Minibinder edits against a Pseudomonas phage tail terminator-like protein

The target was a phage tail terminator-like protein from Pseudomonas, possibly a single domain of it. Its site was a face of β-strands and the loops around them.

Target sequence: MSQALIKRAFEAALEVYANDKALPVAYPGQAFERPSGMYLSCHAIPALTDSLTLEGDHRLYSGTFQINVIFPAGDGTGDGDEIAQELADHFPLNARFGAVGVQVMTPMSIVAPIITDGLISIPASFSYRLDTN

Starting binder, 87 residues: STMTATVIAVENGEEKEQEIELDEDGEIIEFDFDANEFDFKKNFFWVPFDIGGNLLAFLIEANSLEELLDLIQQIAKQLAEQFFKNQ

A model of the two together, with the target as the first chain:
């Protein structure tokens, strides 16, 4: 299913960045043990509008890929803000990922931090699109 | 302007979802939540929020229904501030 391939393409790209920065990543459906420091989580949010053409020979896959930068509160947000900006640079507008060639359709949007129980989360997301014939 | 949070859990290979409705201040107004359908021995829940059409998802660590709802409330209030501010 093309949404599963899209999800894997973005997760693979995120893993490349995360390994380079030695950052743990919580992937959907996988066991994860929260570290004491900074980590990432990610979520692919498929759009409901997988429009079927009347002929069934063209398909549009779209949605949002979100990454959260999660770190302990108390030392400000500077390191988290830097990682969020680097993620935005890693997934630039118009870039294509995976063998499927899914395309980033918006610049990564970085949302104001969410603070819960001593943790800060910075949500960062972009829209994606894949047309197939 | 309304907000919903969907609690997603996988148990025995089956995905289960329960929806929580929140008002524009981020206060829980209604949920049809059967705590018996979720295994709170698991530490993590995936929770997408729909904030007036804006979709954001969070990984929430919780060991009880009360803790899960409290964390959802905390997140929702901050999201309401960001997306519904100046109403």
């Amino acid at each position: 299913m093309s949404q599963a391939l899209i999800k894997r393409a973005f997760e693979a790209a995120l893993e490349v960045y995360a390994n380079d920065k030695a950052l743990p990543v919580a992937y959907p459906g996988q066991a994860f043990e929260r570290p004491s420091g900074m980590y990432l989580s990610c979520h692919a949010i498929p759009a409901l509008t997988d429009s079927l053409t009347l002929e069934g020979d063209h398909r549009l896959y779209s949605g949002t890929f979100q990454i959260n930068v999660i770190f302990p509160a108390g030392d400000g947000t500077g390191d988290g803000d830097e990682i969020a900006q680097e993620l935005a640079d890693h997934f630039p507008l118009n870039a294509r990922f995976g063998a499927v060639g899914v395309q980033v359709m918006t610049p990564m949007s970085i949302v104001a931090p969410i603070i819960t129980d001593g943790l800060i989360s910075i949500p960062a997301s972009f829209s994606y699109r894949l047309d197939t014939n | 302007s309304t907000m919903t949070a969907t609690v997603i859990a996988v148990e025995n290979g089956e995905e289960k979802e329960q929806e929580i409705e929140l008002d524009e201040d981020g206060e829980i107004i209604e949920f049809d939540f059967d705590a018996n359908e979720f295994d709170f021995k698991k530490n993590f829940f995936w929770v997408p929020f729909d904030i007036g059409g804006n979709l954001l998802a969070f990984l929430i660590e919780a060991n009880s229904l009360e803790e899960l709802l409290d964390l959802i409330q905390q997140i929702a209030k901050q999201l309401a501030e960001q997306f519904f501010k100046n109403q």

The starting binder met the site with its third and fourth strands and its first helix. Strand 4 lay across target residues S41, H43, I45, Q66 and N68, while the helix covered the target from V111 to T116. All structures were predictions, and every effect on binding was computed from them, not measured. Each step edited the current lead, initially the starting binder, and was compared with it.

Step 1 combined L55N and E61Y in strand 4 and was predicted to be severely damaging. Binder L55 had rested on target I45, and E61 had formed a salt bridge with target R34. The variant had no reliable binding pose. Making a hydrophobic contact polar and removing a charge pair could each have contributed.

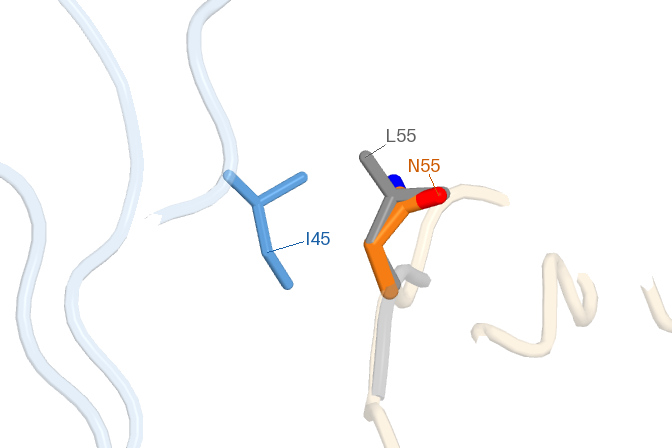
L55N beside target I45, with the variant laid onto the earlier pose, the old side chain in gray, the new one in orange and the target in blue. In every panel, a dashed line is a polar contact in that particular model; the text counts only contacts that most of the models share.

Step 2 made F58A in strand 4 and Q74L in the helix, a plainly damaging pair in the prediction. The F58 ring had lain against target I114 and P123, and Q74 against T116. The variant could not be placed with confidence. Alanine would leave most of the ring's space empty, though Q74L may have shared the blame.

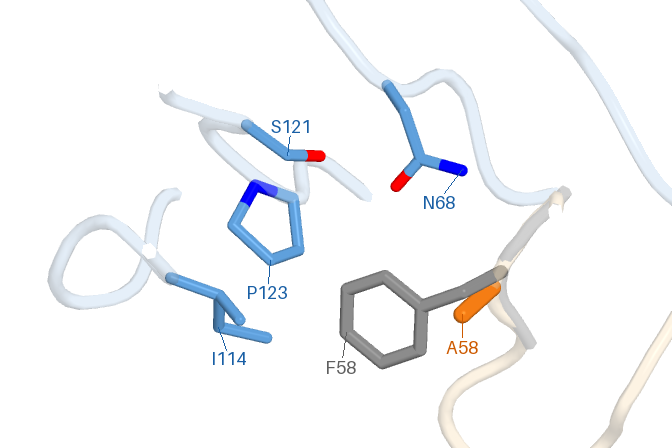
F58A with target N68, I114, S121 and P123.

Step 3 introduced E61F in strand 4 and F83Y in the helix, and the two were predicted to be clearly advantageous. F61 gave up the salt bridge but packed against both R34 and F32 of the target. Y83 made no steady contact where F83 had touched target V111, and binder Q82 lost its hydrogen bond to the backbone of target A112. The new contacts suggested that the gain came from F61, since a ring can lie against both another ring and an arginine, but the edits were not separated. This variant became the current lead, carrying both forward.

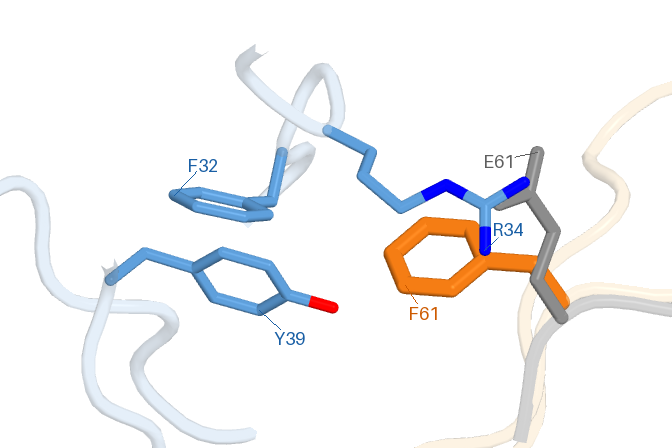
E61F with target F32, R34 and Y39.

Step 4, A57L in strand 4 with Q78W in the helix, was predicted to be highly damaging. Binder A57 had touched target H43 and made backbone hydrogen bonds to Q66 and N68. Binder Q78 had leaned on target I114 and hydrogen-bonded to the backbone of I115. No dependable pose remained, perhaps because the larger side chains crowded closely fitted positions.

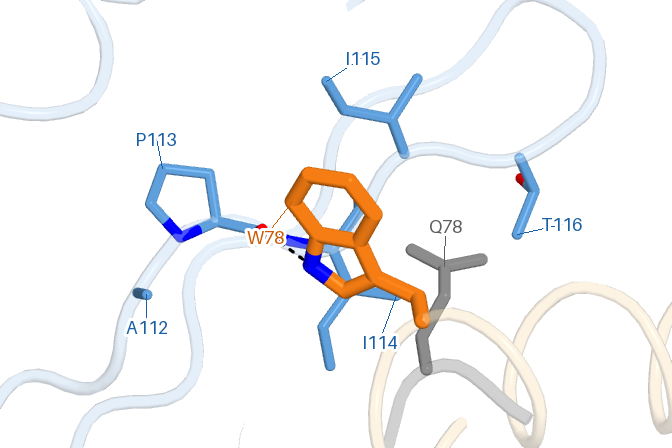
Q78W with target A112, P113, I114, I115 and T116.

In step 5, F61V alone was predicted to be plainly damaging. Valine still touched target R34 but no longer reached F32. This supported the idea that the phenyl ring was useful because it spanned both residues.

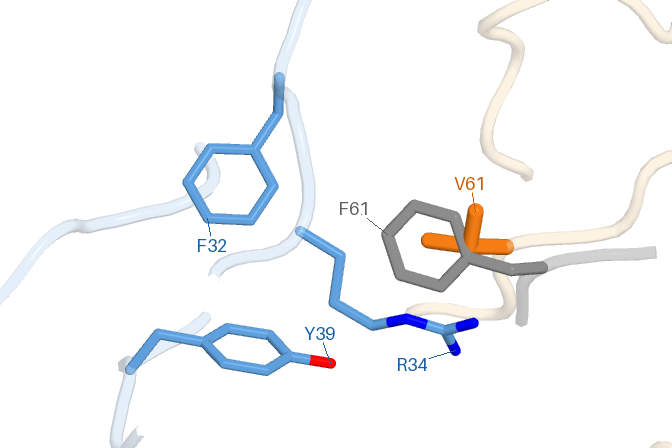
F61V with target F32, R34 and Y39.

Step 6 paired F58V with the helix edit Q82W, and the predicted effect was severely damaging. In the current lead, F58 lay against target I114, S121 and P123, and Q82 against A112. The variant lacked a credible pose. Valine may have been too short for its patch, or tryptophan too large beside the target loop.

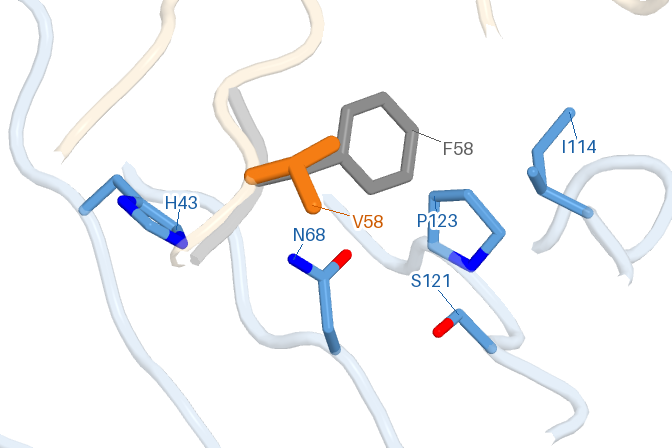
F58V laid onto the earlier pose, with target H43, N68, I114, S121 and P123.

Step 7 made the strand 4 edit L56G, which was predicted to be strongly damaging. Leucine had packed against target Q66, and with glycine the complex could not be modelled reliably. Glycine removes the side chain and also loosens a β-strand, so it may have unsettled the backbone hydrogen bonds of neighbouring A57.

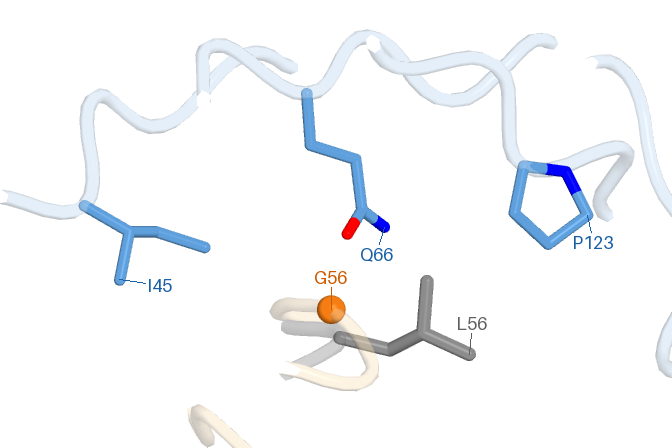
L56G with target I45, Q66 and P123.

For step 8, A57E with I75K, the prediction was heavily damaging. Binder A57 had sat against target H43, and I75 in the helix had covered target I114 and T116. No trustworthy pose emerged. Both edits put charges where nonpolar side chains had packed, and burying either without a partner would probably be costly.

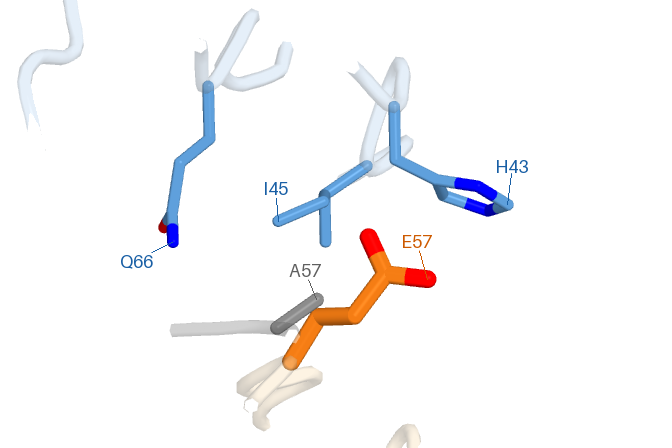
A57E with target H43, I45 and Q66.

Step 9 tested I75P, predicted to be severely damaging. The isoleucine had packed on target I114 and T116, whereas the proline variant found no convincing pose. Proline cannot donate the backbone hydrogen bond a helix needs, so it probably distorted the helix as well as shrinking the contact.

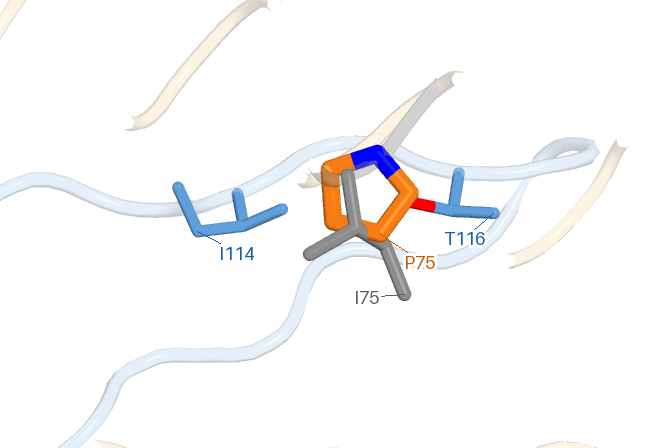
I75P with target I114 and T116.

Step 10 combined L56A and F58M in strand 4, with a plainly damaging predicted result. A56 only grazed target I45 and Q66, where leucine had packed on Q66. M58 kept target I114 and P123 but lost S121. Packing had thinned at both positions, and this step alone could not show which mattered more.

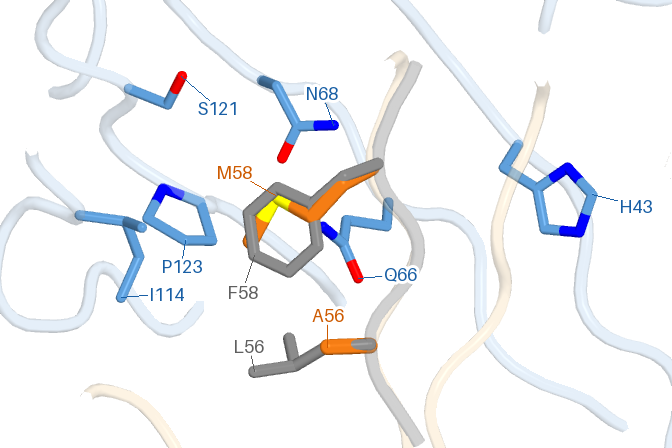
F58M and L56A with target H43, Q66, N68, I114, S121 and P123.

In step 11, I75N was predicted to be clearly damaging. Asparagine made only faint contact with target I114 and T116, both of which isoleucine had covered. Along with the proline result, this suggested that the position needed a sizeable hydrophobic side chain compatible with a helix.

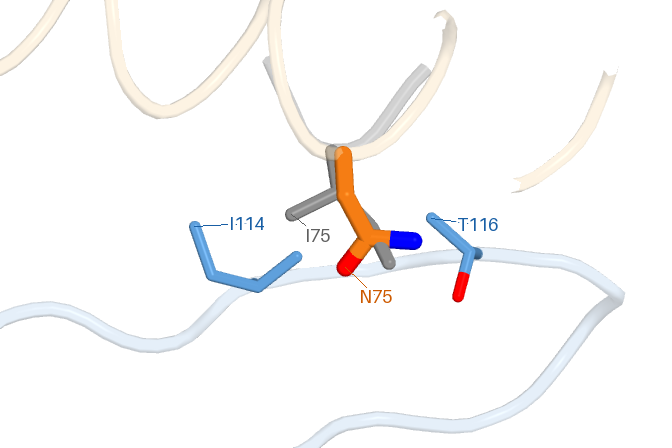
I75N with target I114 and T116.

Step 12 made L79I in the helix and was predicted to be tolerated, with little change either way. Leucine had packed against target I114, while isoleucine merely brushed it. The weaker contact apparently cost little, perhaps because binder F58, I75 and Q78 also surrounded I114. The edit was not carried forward.

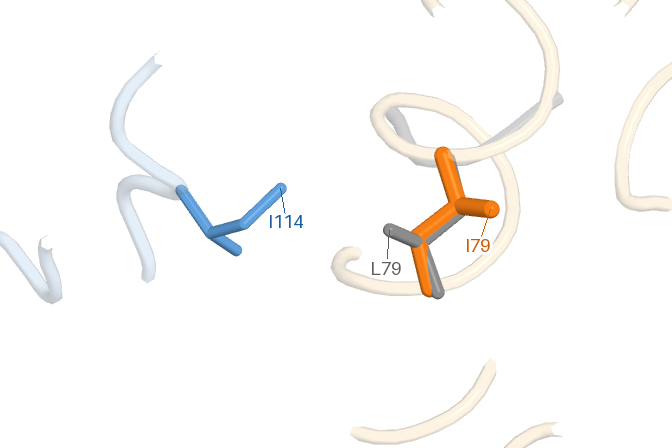
L79I with target I114.

Step 13 joined W46F in strand 3 with A57P and was predicted to be very damaging. Binder W46 had spanned target Y27, P28 and H43, and A57 had hydrogen-bonded through its backbone to Q66 and N68. The variant's pose was unreliable. Proline lacks a backbone NH and phenylalanine covers less surface than tryptophan, so either edit could have been responsible.

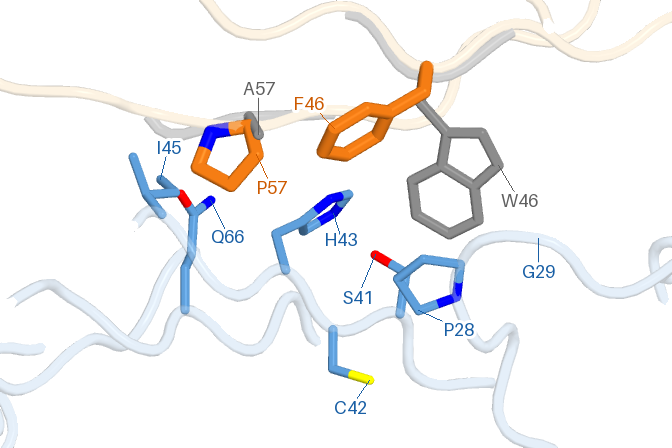
W46F and A57P laid onto the earlier pose, with target P28, G29, S41, C42, H43, I45 and Q66.

Step 14 tried F58M alone, and the prediction was that it was tolerated, about level with the current lead. Of the ring's three target partners, methionine kept only I114, but binder L56 now reached P123. That compensation may explain the result, and it pointed to L56A, alone or in combination, as the problem in step 10. The current lead kept F58.

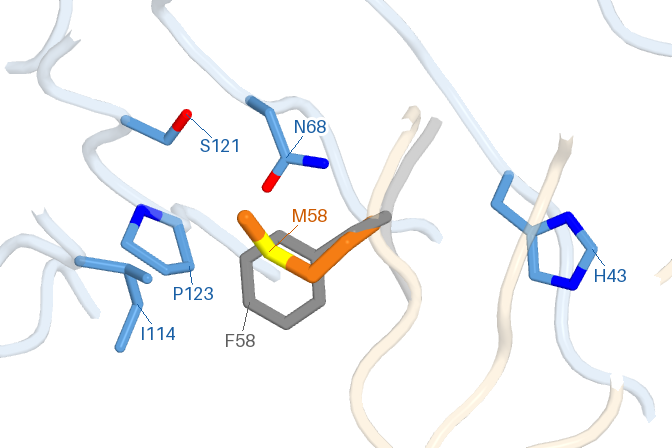
F58M with target H43, N68, I114, S121 and P123.

Step 15, W46F with Q82N, came out as severely damaging in the prediction. W46 had lain against target Y27, P28 and H43, and Q82 against A112. No dependable pose was found. Both replacements kept the general chemistry but were smaller, suggesting that reach mattered at one or both positions.

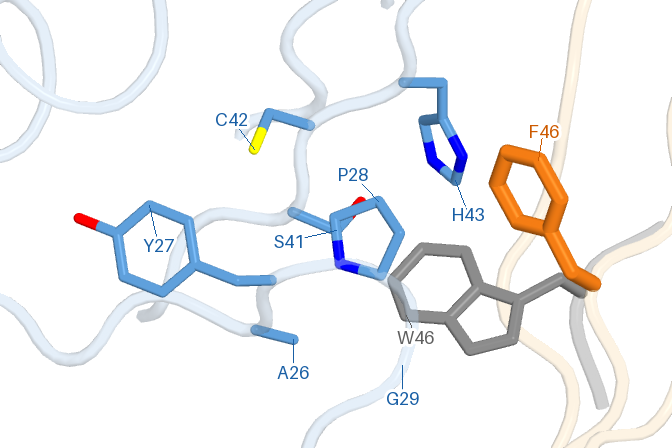
W46F laid onto the earlier pose, with target A26, Y27, P28, G29, S41, C42 and H43.

In step 16, Q78L was predicted to be strongly damaging. Glutamine had both packed on target I114 and hydrogen-bonded to the I115 backbone, and the leucine variant could not be positioned reliably. Leucine offers similar bulk but no polar tip, so the hydrogen bond was probably the important loss.

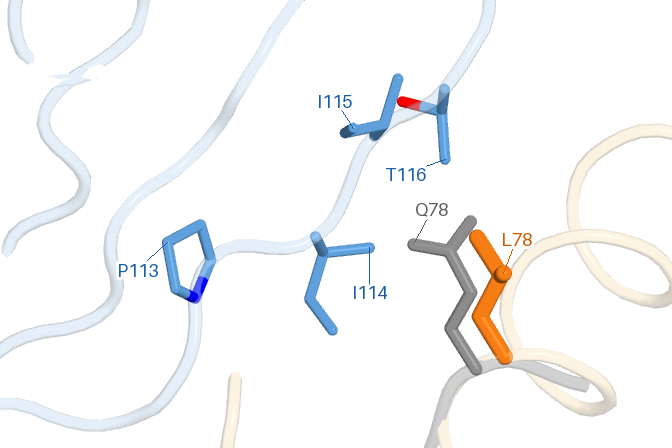
Q78L with target P113, I114, I115 and T116.

Step 17 made W46Y and L79Y, together predicted to be highly damaging. The W46 contacts with target Y27, P28 and H43 and the L79 contact with I114 gave way to an uncertain pose. Tyrosine may have covered too little at 46 or taken too much room at 79. Every replacement of W46 had come with a second edit, so its own importance remained an inference.

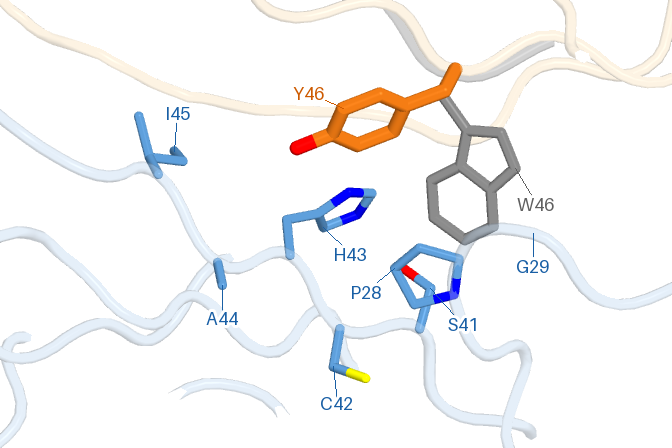
W46Y laid onto the earlier pose, with target P28, G29, S41, C42, H43, A44 and I45.

For step 18, Q78R, the predicted effect was severely damaging. The variant had no credible pose to preserve glutamine's contacts with target I114 and I115. Arginine can donate hydrogen bonds, but it is longer and charged. Taken with the leucine and tryptophan variants, this implied that the spot required the particular length and neutral amide of glutamine.

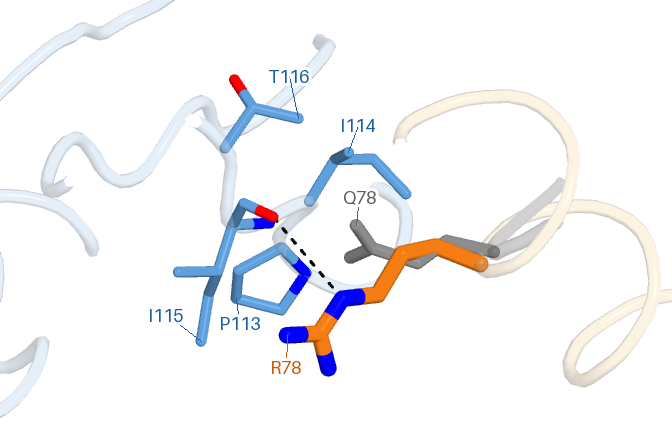
Q78R with target P113, I114, I115 and T116.

Step 19 made F44Q in strand 3 and was predicted to be strongly advantageous. In the current lead, phenylalanine had simply rested on target A31. Glutamine kept that contact and added hydrogen bonds to the backbone of target Q30 and F32. An amide can both donate and accept hydrogen bonds, which probably suited the exposed backbone of this loop better than a nonpolar ring. The variant became the current lead.

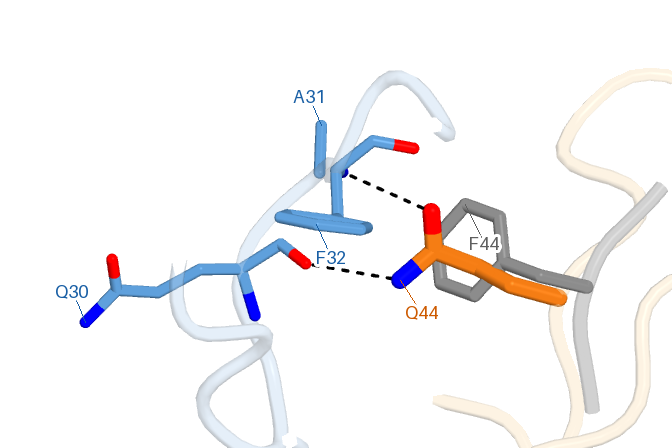
F44Q with target Q30, A31 and F32.

The best design overall carried F44Q, E61F and F83Y. Its modelled interface was confident, and it was predicted to bind far better than the starting binder. That model also showed binder V10 against target G29, and hydrogen bonds from binder Q74 to target D117 and from Q82 to the backbone of P113.

Final sequence: STMTATVIAVENGEEKEQEIELDEDGEIIEFDFDANEFDFKKNQFWVPFDIGGNLLAFLIFANSLEELLDLIQQIAKQLAEQYFKNQ

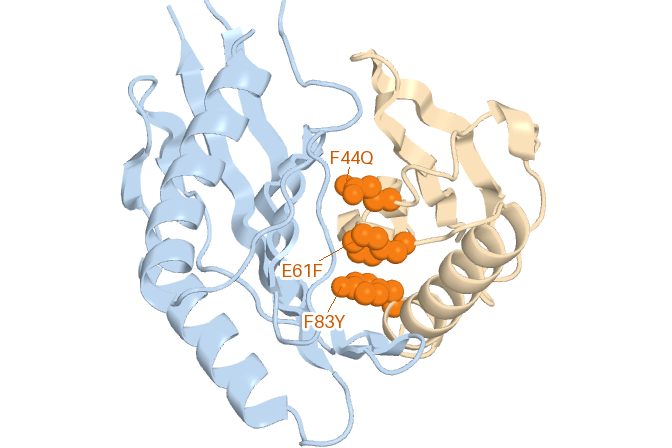
The final complex, with the target in pale blue, the binder in pale orange and the side chains that differ from the start as orange spheres.

For this target, the predictions favored glutamine where the binder faced exposed backbone: Q44 against target Q30 and F32, and Q78 against I115. They favored hydrophobic cover around target I114 from I75, phenylalanine or methionine at 58, and leucine or isoleucine at 79. Along strand 4, they favored leucine at 56 against target Q66 and a ring at 61 spanning F32 and R34. Binder A57, with its backbone hydrogen bonds to Q66 and N68, and W46, with its broad contact near P28 and H43, also appeared worth keeping, as did L55 and Q82, although all four were changed only in paired edits.

The predictions argued against glycine at 56, valine at 61, proline or a polar side chain at 75, and leucine or arginine at 78. With less certainty, they also disfavored bulk, charge or proline at 57, short side chains at 58 and smaller rings at 46.